Side-chain replacements in a nanobody directed at methylated-DNA--protein-cysteine methyltransferase

The target was methylated-DNA--protein-cysteine methyltransferase: MTGYAIYDYPFGQVKIGYEDDLITLIGPVKDQTDVKDRGEKTPLIDQVFQQITEYLAGKRKTFSINYRLSGTPFQERVWHALEKIPYGETRSYKEVAEAIGNPKAVRAIGGANNKNPIMIVVPCHRVLGADGSLTGYAGGIAMKQALVELEKKNK

The starting nanobody, numbered sequentially along the chain, was: EVQLVESGGGVVQPGGSLRLSCAASGFTIDDYFMHWVRQAPGKGPEWVSSIVPLIDLTLYADSVKGRFTISRDNSKNTLYLQMNSLRPEDTALYYCARTRANSNESIRDPGGYDYSSQGTLVTVSS

The predicted pose of the binder on its target:
């Protein structure tokens, strides 16, 4: 069984989707077209919405959400490395490349980071350029900067 | 029509306080990153402070941290900057601005803001 709904957050509309009892998608709705099919909210994905709301309020640092990451073996290795970056910390793309044992894959890591299917919960916003620069985020650079600062404030 | 109208500038002695206001129309300020920017005589624009939409997160330039407080009143659709312990170096034209939440521009870069007010002069002098 699969399903989804569109939720409203301060940074815009977000689609939260599931397959069976596992979350498979938390991502921005990039198109500004009027989408009449906003899906159907369920207790499962309402809990995701609530936990992200608590996180954005600075009241939650960890998530109790069952999710599945599905991609290429390389993408999944990158995303699992992101899961290990603690709240309030950041890593460079080079550090992530080293952590997955592929230090020459820095550019490919950026691509996988940008394709993260589970935004915020899998913390791709915690990966920065070597000089601290903000690049590549599905919700936009302003949102990435805000999330980094939120976590720094509440660390 | 998007409009930002600021007020509250003036002349004040060092150590004094001023409160700037920025009334917004044509949009809801709680949906946007809202900013204060200042431009001293002969200098480029300098980011001062920002408030993040729907999140109780405020950001400050190091030069004003601890002295200035940004806030908003959503019922009046108005942004504020409380400026305390003012110094001569705070003398500048102050204006408010906004950035969309999904912007690919840095919060701290005034060049990326989509609307700005005209500005109100703050002069700190003996």
């Amino acid at each position: 069984m699969t399903g989804y709904a569109i939720y409203d957050y301060p940074f815009g509309q977000v689609k939260i989707g599931y397959e069976d009892d596992l979350i498979t998608l938390i991502g921005p709705v990039k198109d500004q077209t009027d989408v009449k099919d906003r899906g159907e909210k369920t207790p499962l994905i309402d809990q995701v919405f609530q936990q992200i709301t608590e996180y954005l309020a600075g009241k939650r640092k960890t998530f109790s959400i069952n999710y599945r990451l599905s991609g290429t073996p390389f993408q999944e290795r990158v995303w699992h490395a992101l899961e290990k970056i603690p709240y309030g910390e950041t890593r460079s793309y080079k550090e992530v490349a080293e952590a997955i044992g592929n230090p020459k894959a820095v550019r490919a890591i950026g691509g996988a980071n940008n394709k993260n299917p589970i935004m915020i919960v899998v913390p791709c916003h915690r990966v920065l350029g070597a000089d601290g620069s903000l690049t590549g985020y599905a919700g936009g650079i302003a949102m990435k900067q805000a999330l980094v600062e939120l976590e720094k404030k509440n660390k | 029509e998007v409009q930002l109208v600021e007020s509250g500038g003036g002349v004040v002695q060092p150590g004094g306080s001023l409160r700037l206001s920025c009334a917004a129309s044509g949009f809801t300020i709680d949906d946007y990153f809202m900013h204060w920017v200042r431009q001293a005589p002969g200098k480029g624009p300098e980011w001062v402070s920002s408030i993040v939409p729907l999140i109780d997160l405020t950001l400050y330039a190091d030069s004003v941290k601890g002295r200035f407080t940004i806030s908003r009143d959503n019922s009046k659709n108005t942004l504020y900057l409380q400026m305390n312990s003012l110094r001569p170096e705070d003398t500048a034209l102050y204006y408010c601005a906004r950035t969309r939440a999904n912007s690919n521009e840095s919060i701290r870069d005034p060049g990326g803001y989509d609307y700005s007010s005209q500005g109100t002069l703050v002069t700190v002098s003996s």

None of these binders was made or assayed, and all structures and binding effects are predictions.

The first mutant had leucine in place of the binder's Val52, which rested against target Ala146. Carrying it, the binder was predicted to attach less firmly than the starting design. No reliable pose emerged, though the longer side chain may have lacked room.

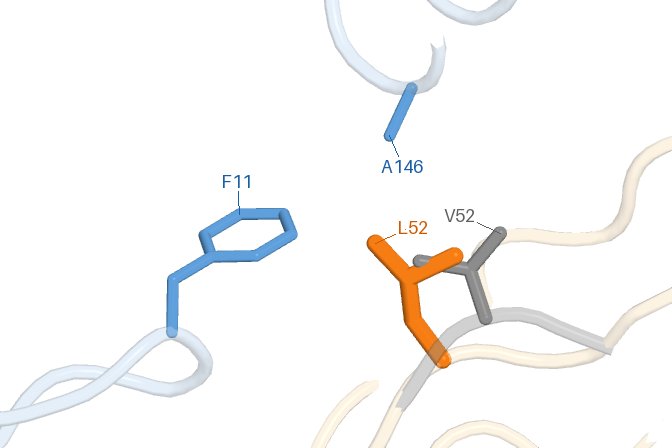
Leucine (orange) in place of Val52 (gray), with target Phe11 and Ala146 (blue). In every panel, a dashed line is a polar contact in that particular model; the text counts only contacts that most of the models share.

Next, the starting design took lysine in place of Leu54, which touched target Pro10, and tyrosine in place of Leu57, which lay along target Ala146, Glu149, Leu150 and Lys153. The predicted effect was weaker binding. The pose was uncertain; either the charge or the bulky ring could have suited these largely nonpolar contacts poorly.

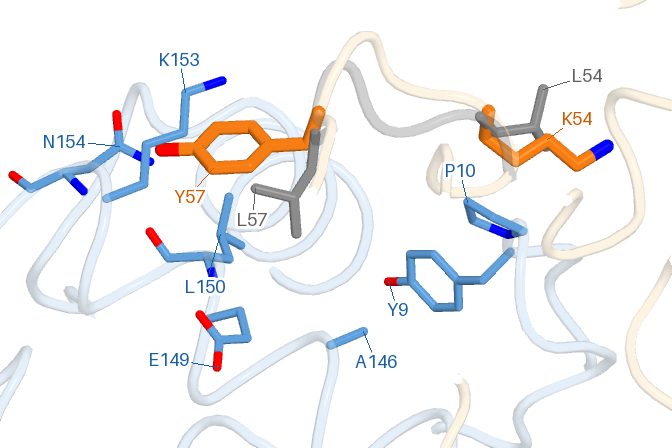
Lysine at 54 and tyrosine at 57, overlaid on the earlier pose, with target Pro10, Ala146 and Leu150.

Another mutant of the starting design had phenylalanine in place of Leu59, which met target Glu149, and leucine in place of Ile107, which contacted target Ala142, Gln145 and Ala146. It was predicted to be the weaker binder. It could not be placed reliably, perhaps because this target helix is sensitive to side-chain shape.

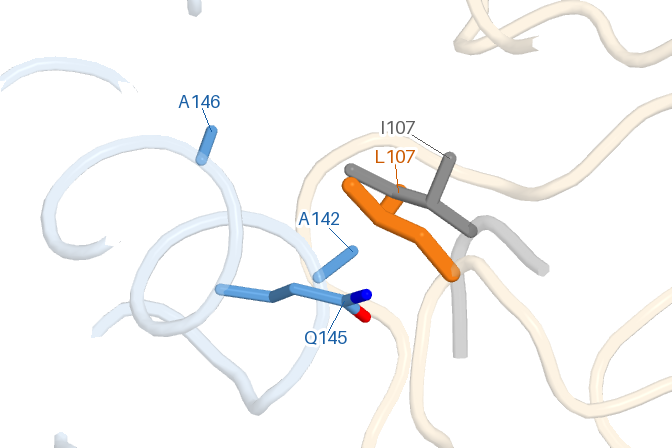
Leucine in place of Ile107, with target Ala142, Gln145 and Ala146.

Lysine was then tried in place of the binder's Arg100, which only grazed target Ala142. This mutant was expected to attach about as firmly as the starting design, and was not kept. The lysine made no lasting contact, suggesting a peripheral position.

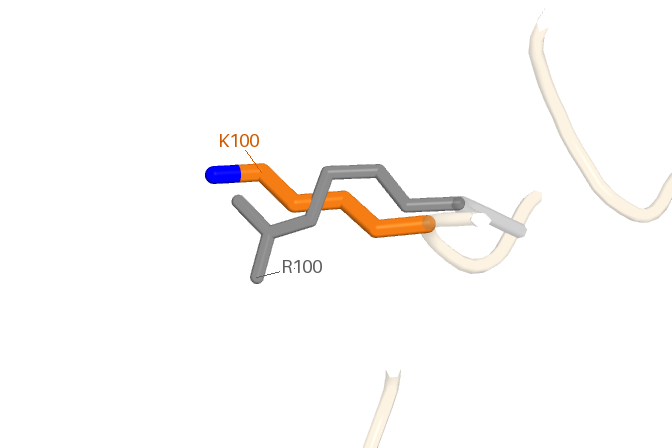
Lysine in place of Arg100, with no target residue near enough to draw.

Then came phenylalanine in place of Leu54, beside target Pro10, and aspartate in place of Asn104, which brushed target Gly140 and Ile141. The predicted effect was stronger binding, making this the best design so far. Phe54 reached target Tyr9, Pro10 and Leu56, and binder Ile55 picked up target Leu150, while Asp104 stayed marginal. The ring plausibly covered more nonpolar surface, although neither replacement was tried alone.

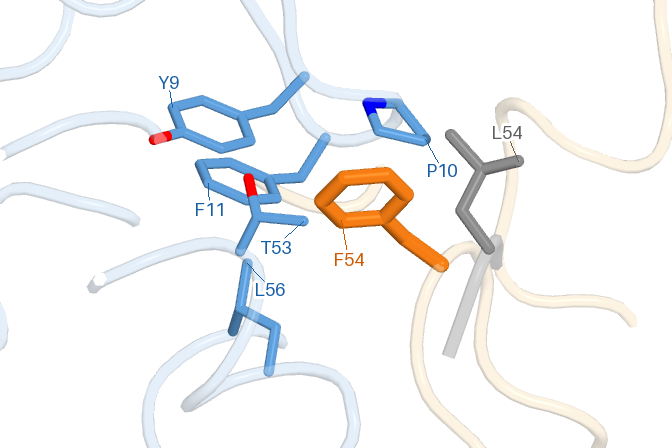
Phenylalanine in place of Leu54, with target Tyr9, Pro10 and Leu56.

From that design came a mutant with tryptophan in place of Asp30, at the fringe of target Pro10, and asparagine in place of Leu59, against target Glu149. It was computed to be much the weaker binder. With no dependable pose, added bulk and lost leucine packing both remained possible causes.

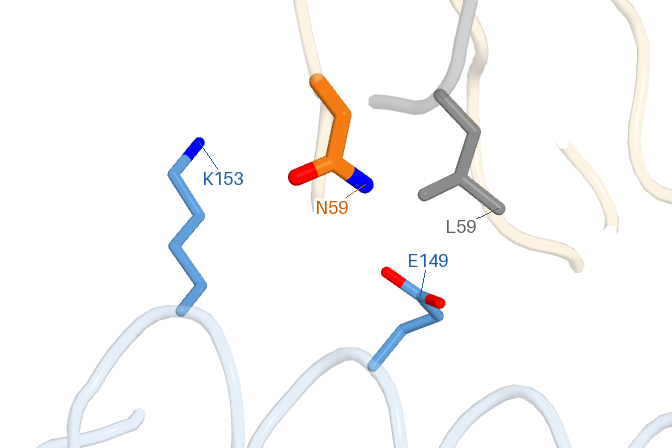
Asparagine in place of Leu59, with target Glu149 and Lys153.

The next mutant put aspartate in place of Ile55, which touched target Leu56 and Leu150, and isoleucine in place of Ser103, whose backbone hydrogen-bonded to that of target Ile141 and Ala142. Carrying both, the binder was predicted to attach far less firmly. Its position was unresolved. A charge among leucines could be costly, as could branching where two backbones meet.

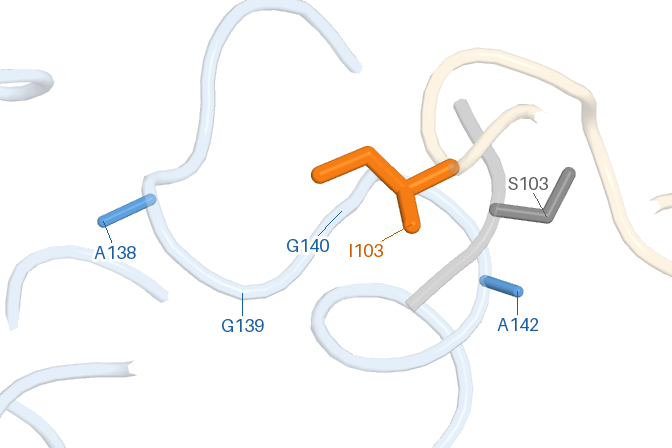
Isoleucine in place of Ser103, overlaid on the earlier pose, with target Gly139, Gly140 and Ala142.

Leucine in place of Phe54, the ring against target Tyr9, Pro10 and Leu56, was paired with asparagine in place of Leu57, then touching target Ala146 and Glu149. The expected effect was much weaker binding. No trustworthy complex resulted, but both replacements removed nonpolar surface that probably mattered.

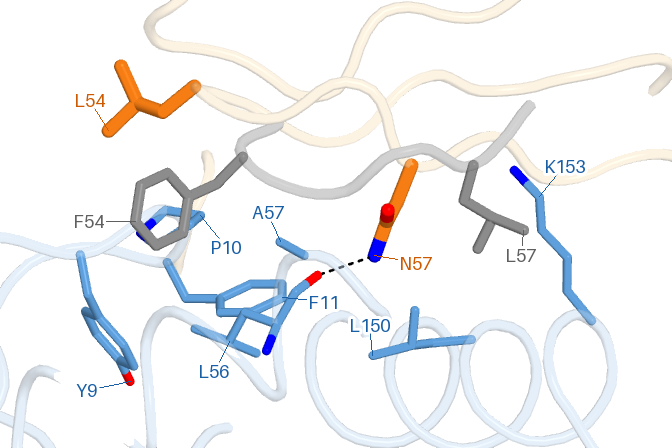
Leucine at 54 and asparagine at 57, with target Tyr9, Pro10, Leu56 and Leu150.

The best design so far next received valine in place of Ile55, against target Leu56 and Leu150, and asparagine in place of Asp104, which skimmed target Tyr137, Gly140 and Ile141. This was modelled as the weaker binder. The geometry was uncertain; valine may have fallen short of the leucines, or the aspartate's charge may have been useful.

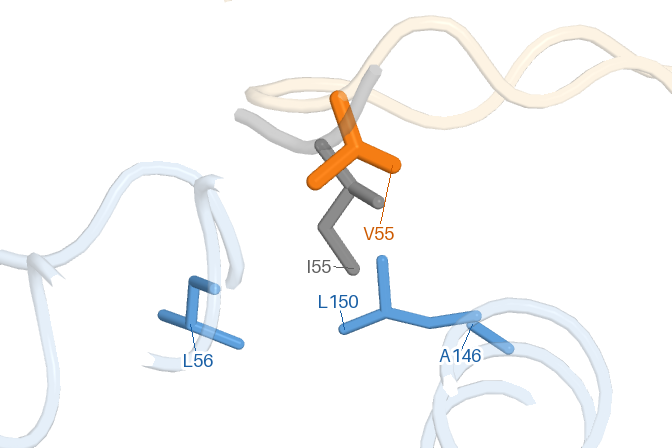
Valine in place of Ile55, with target Leu56, Ala146 and Leu150.

Serine went in place of Phe54, which covered target Tyr9, Pro10 and Leu56, and alanine in place of Ser103, the backbone partner of target Ile141 and Ala142. The binder was expected to hold far less firmly. It found no convincing pose. Losing the ring was a plausible cause, though the alanine may have contributed.

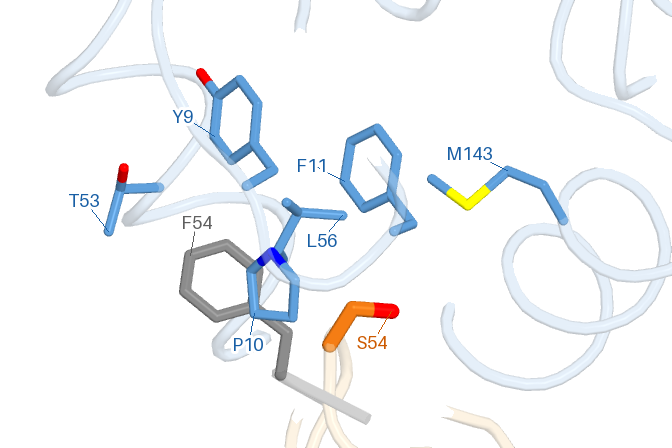
Serine in place of Phe54, overlaid on the earlier pose, with target Tyr9, Pro10 and Leu56.

A single replacement followed, glycine in place of Arg108, which formed a salt bridge with target Glu149. The computed effect was stronger binding, and this became the best design so far. Gly108 had no persistent contact, and binder Ser106 lost its hydrogen bond to target Gln145, so the contacts did not explain the gain. Glycine may have let the loop relax.

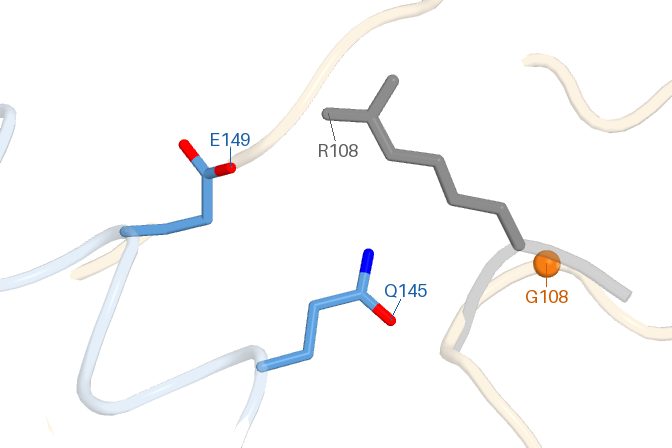
Glycine in place of Arg108, with target Gln145 and Glu149.

Onto that design went tyrosine in place of Glu105, whose backbone bonded to that of target Ala142, and proline in place of Ser106, now only glancing off target Ile141 and Gln145. This mutant was predicted to be the stronger binder and was carried forward. Tyr105 kept the backbone bond, and Pro106 settled against target Ile141. The new packing, a stiffer loop or the removed charge could each have helped.

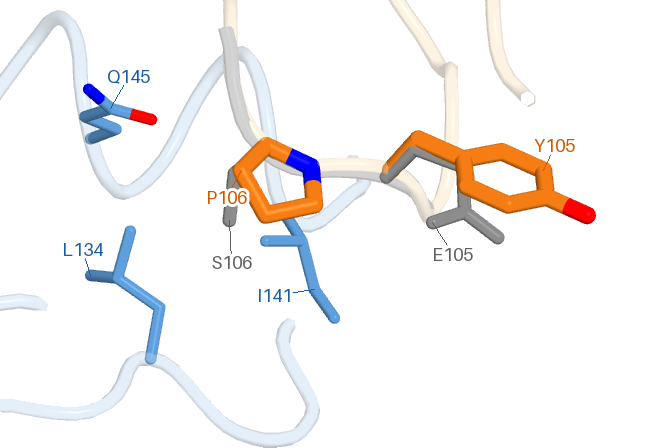
Tyrosine at 105 and proline at 106, with target Leu134, Ile141 and Gln145.

Next were leucine in place of Ser103, still bonded to the backbone of target Ile141 and Ala142, and methionine in place of Pro106, against target Ile141. With these, the binder was modelled as attaching far less firmly. Yet the backbone bonds survived, Met106 reached target Leu134, Ile141 and Gln145, and binder Phe54 regained a lapsed contact with target Tyr9. The contacts left the loss unexplained; loop strain was one possibility.

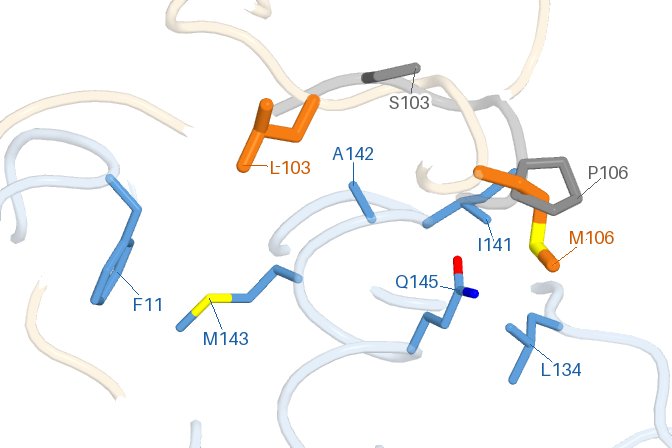
Leucine at 103 and methionine at 106, with target Leu134, Ile141, Ala142 and Gln145.

Tyrosine in place of Phe33, which sat on target Ala142, Met143 and Ala146, came with arginine in place of Pro106, beside target Ile141. Predicted binding was about unchanged, and neither was kept. Tyr33 hydrogen-bonded to the backbone of target Ala142 and Met143, Arg106 lay against target Leu134 and Gln145, and binder Ile55 gained target Ala146. These additions may merely have offset the packing given up.

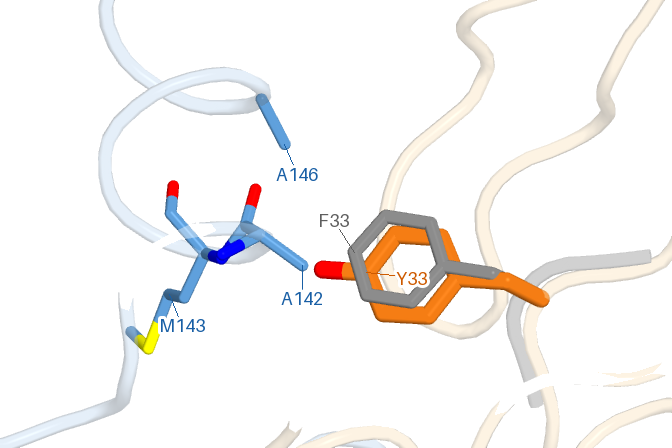
Tyrosine in place of Phe33, with target Ala142, Met143 and Ala146.

The best design so far then took asparagine in place of Asp30, which had no stable target contact, and proline in place of Ala101, against target Phe11. This was computed to be the stronger binder, and both replacements were kept. Asn30 stayed free and Pro101 remained on Phe11, joined by binder Phe33 and Val52, while Phe54 left target Leu56. Proline may have shaped the loop to enclose Phe11, though its effect was not isolated.

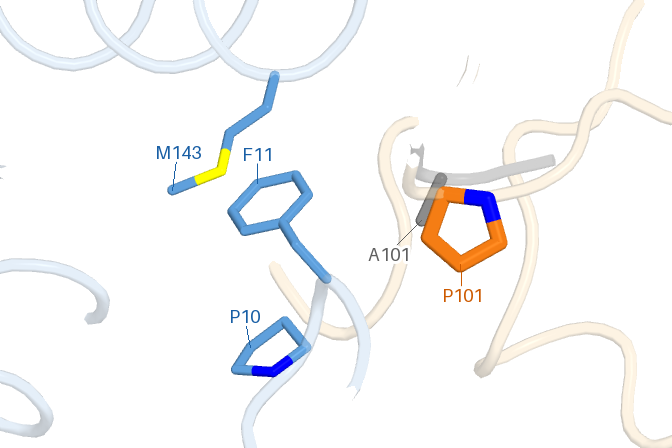
Proline in place of Ala101, with target Pro10, Phe11 and Met143.

That design was given tyrosine in place of Leu57, along target Ala146, Glu149, Leu150 and Lys153, and serine in place of Ile107, on target Ala142, Gln145 and Ala146. Carrying these, it was predicted to attach far less firmly. No credible pose was found; presumably one or both spoiled the fit against the helix.

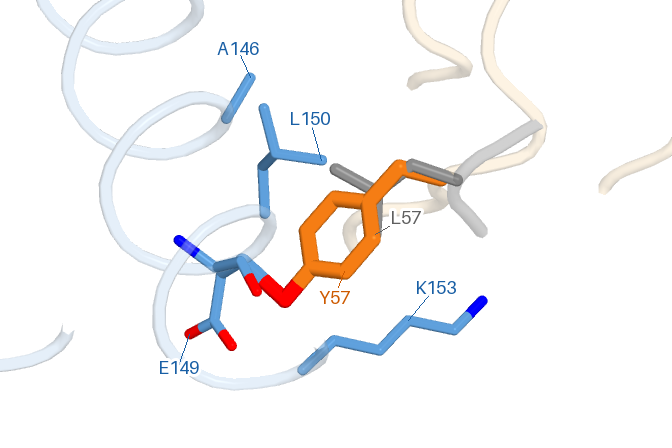
Tyrosine in place of Leu57, with target Ala146, Glu149, Leu150 and Lys153.

The best design overall carried Asn30, Phe54, Pro101, Asp104, Tyr105, Pro106 and Gly108. It had a confidently modelled interface and was predicted to bind far more strongly than the starting nanobody.

Its sequence was: EVQLVESGGGVVQPGGSLRLSCAASGFTINDYFMHWVRQAPGKGPEWVSSIVPFIDLTLYADSVKGRFTISRDNSKNTLYLQMNSLRPEDTALYYCARTRPNSDYPIGDPGGYDYSSQGTLVTVSS

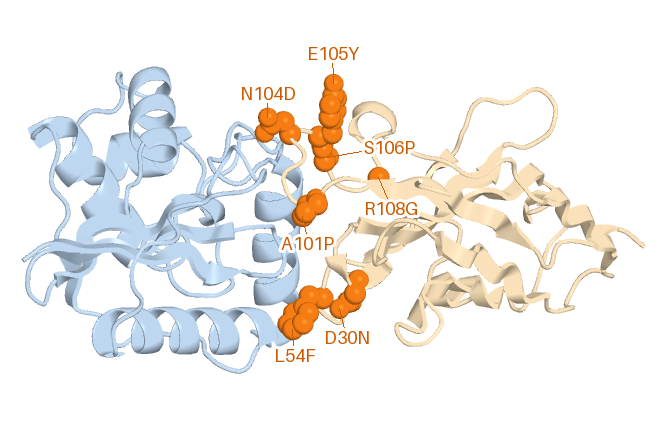
The final complex, with the target pale blue, the binder pale orange and the replaced side chains as orange spheres.

The predictions favored a largely nonpolar grip on two patches. Binder Phe33, Val52, Phe54, Ile55 and Pro101 covered target Pro10, Phe11 and Leu56, with an aromatic ring apparently preferred at 54. The aliphatic binder residues Leu57, Leu59 and Ile107 followed the target helix from Ala142 to Lys153. Hydrogen bonds came from the binder's backbone at Asp56, Ser103, Tyr105 and Ile107, and its long loop fared best with serine at 103, prolines at 101 and 106, and glycine at 108.

The predictions argued against charged or small polar residues at binder positions 54, 55, 57, 59 and 107, larger ones at 52, 57 and 59, and nonpolar ones at 103, although most of that evidence came from paired replacements. Extra contacts did not guarantee stronger predicted binding, and the salt bridge to target Glu149 was dispensable.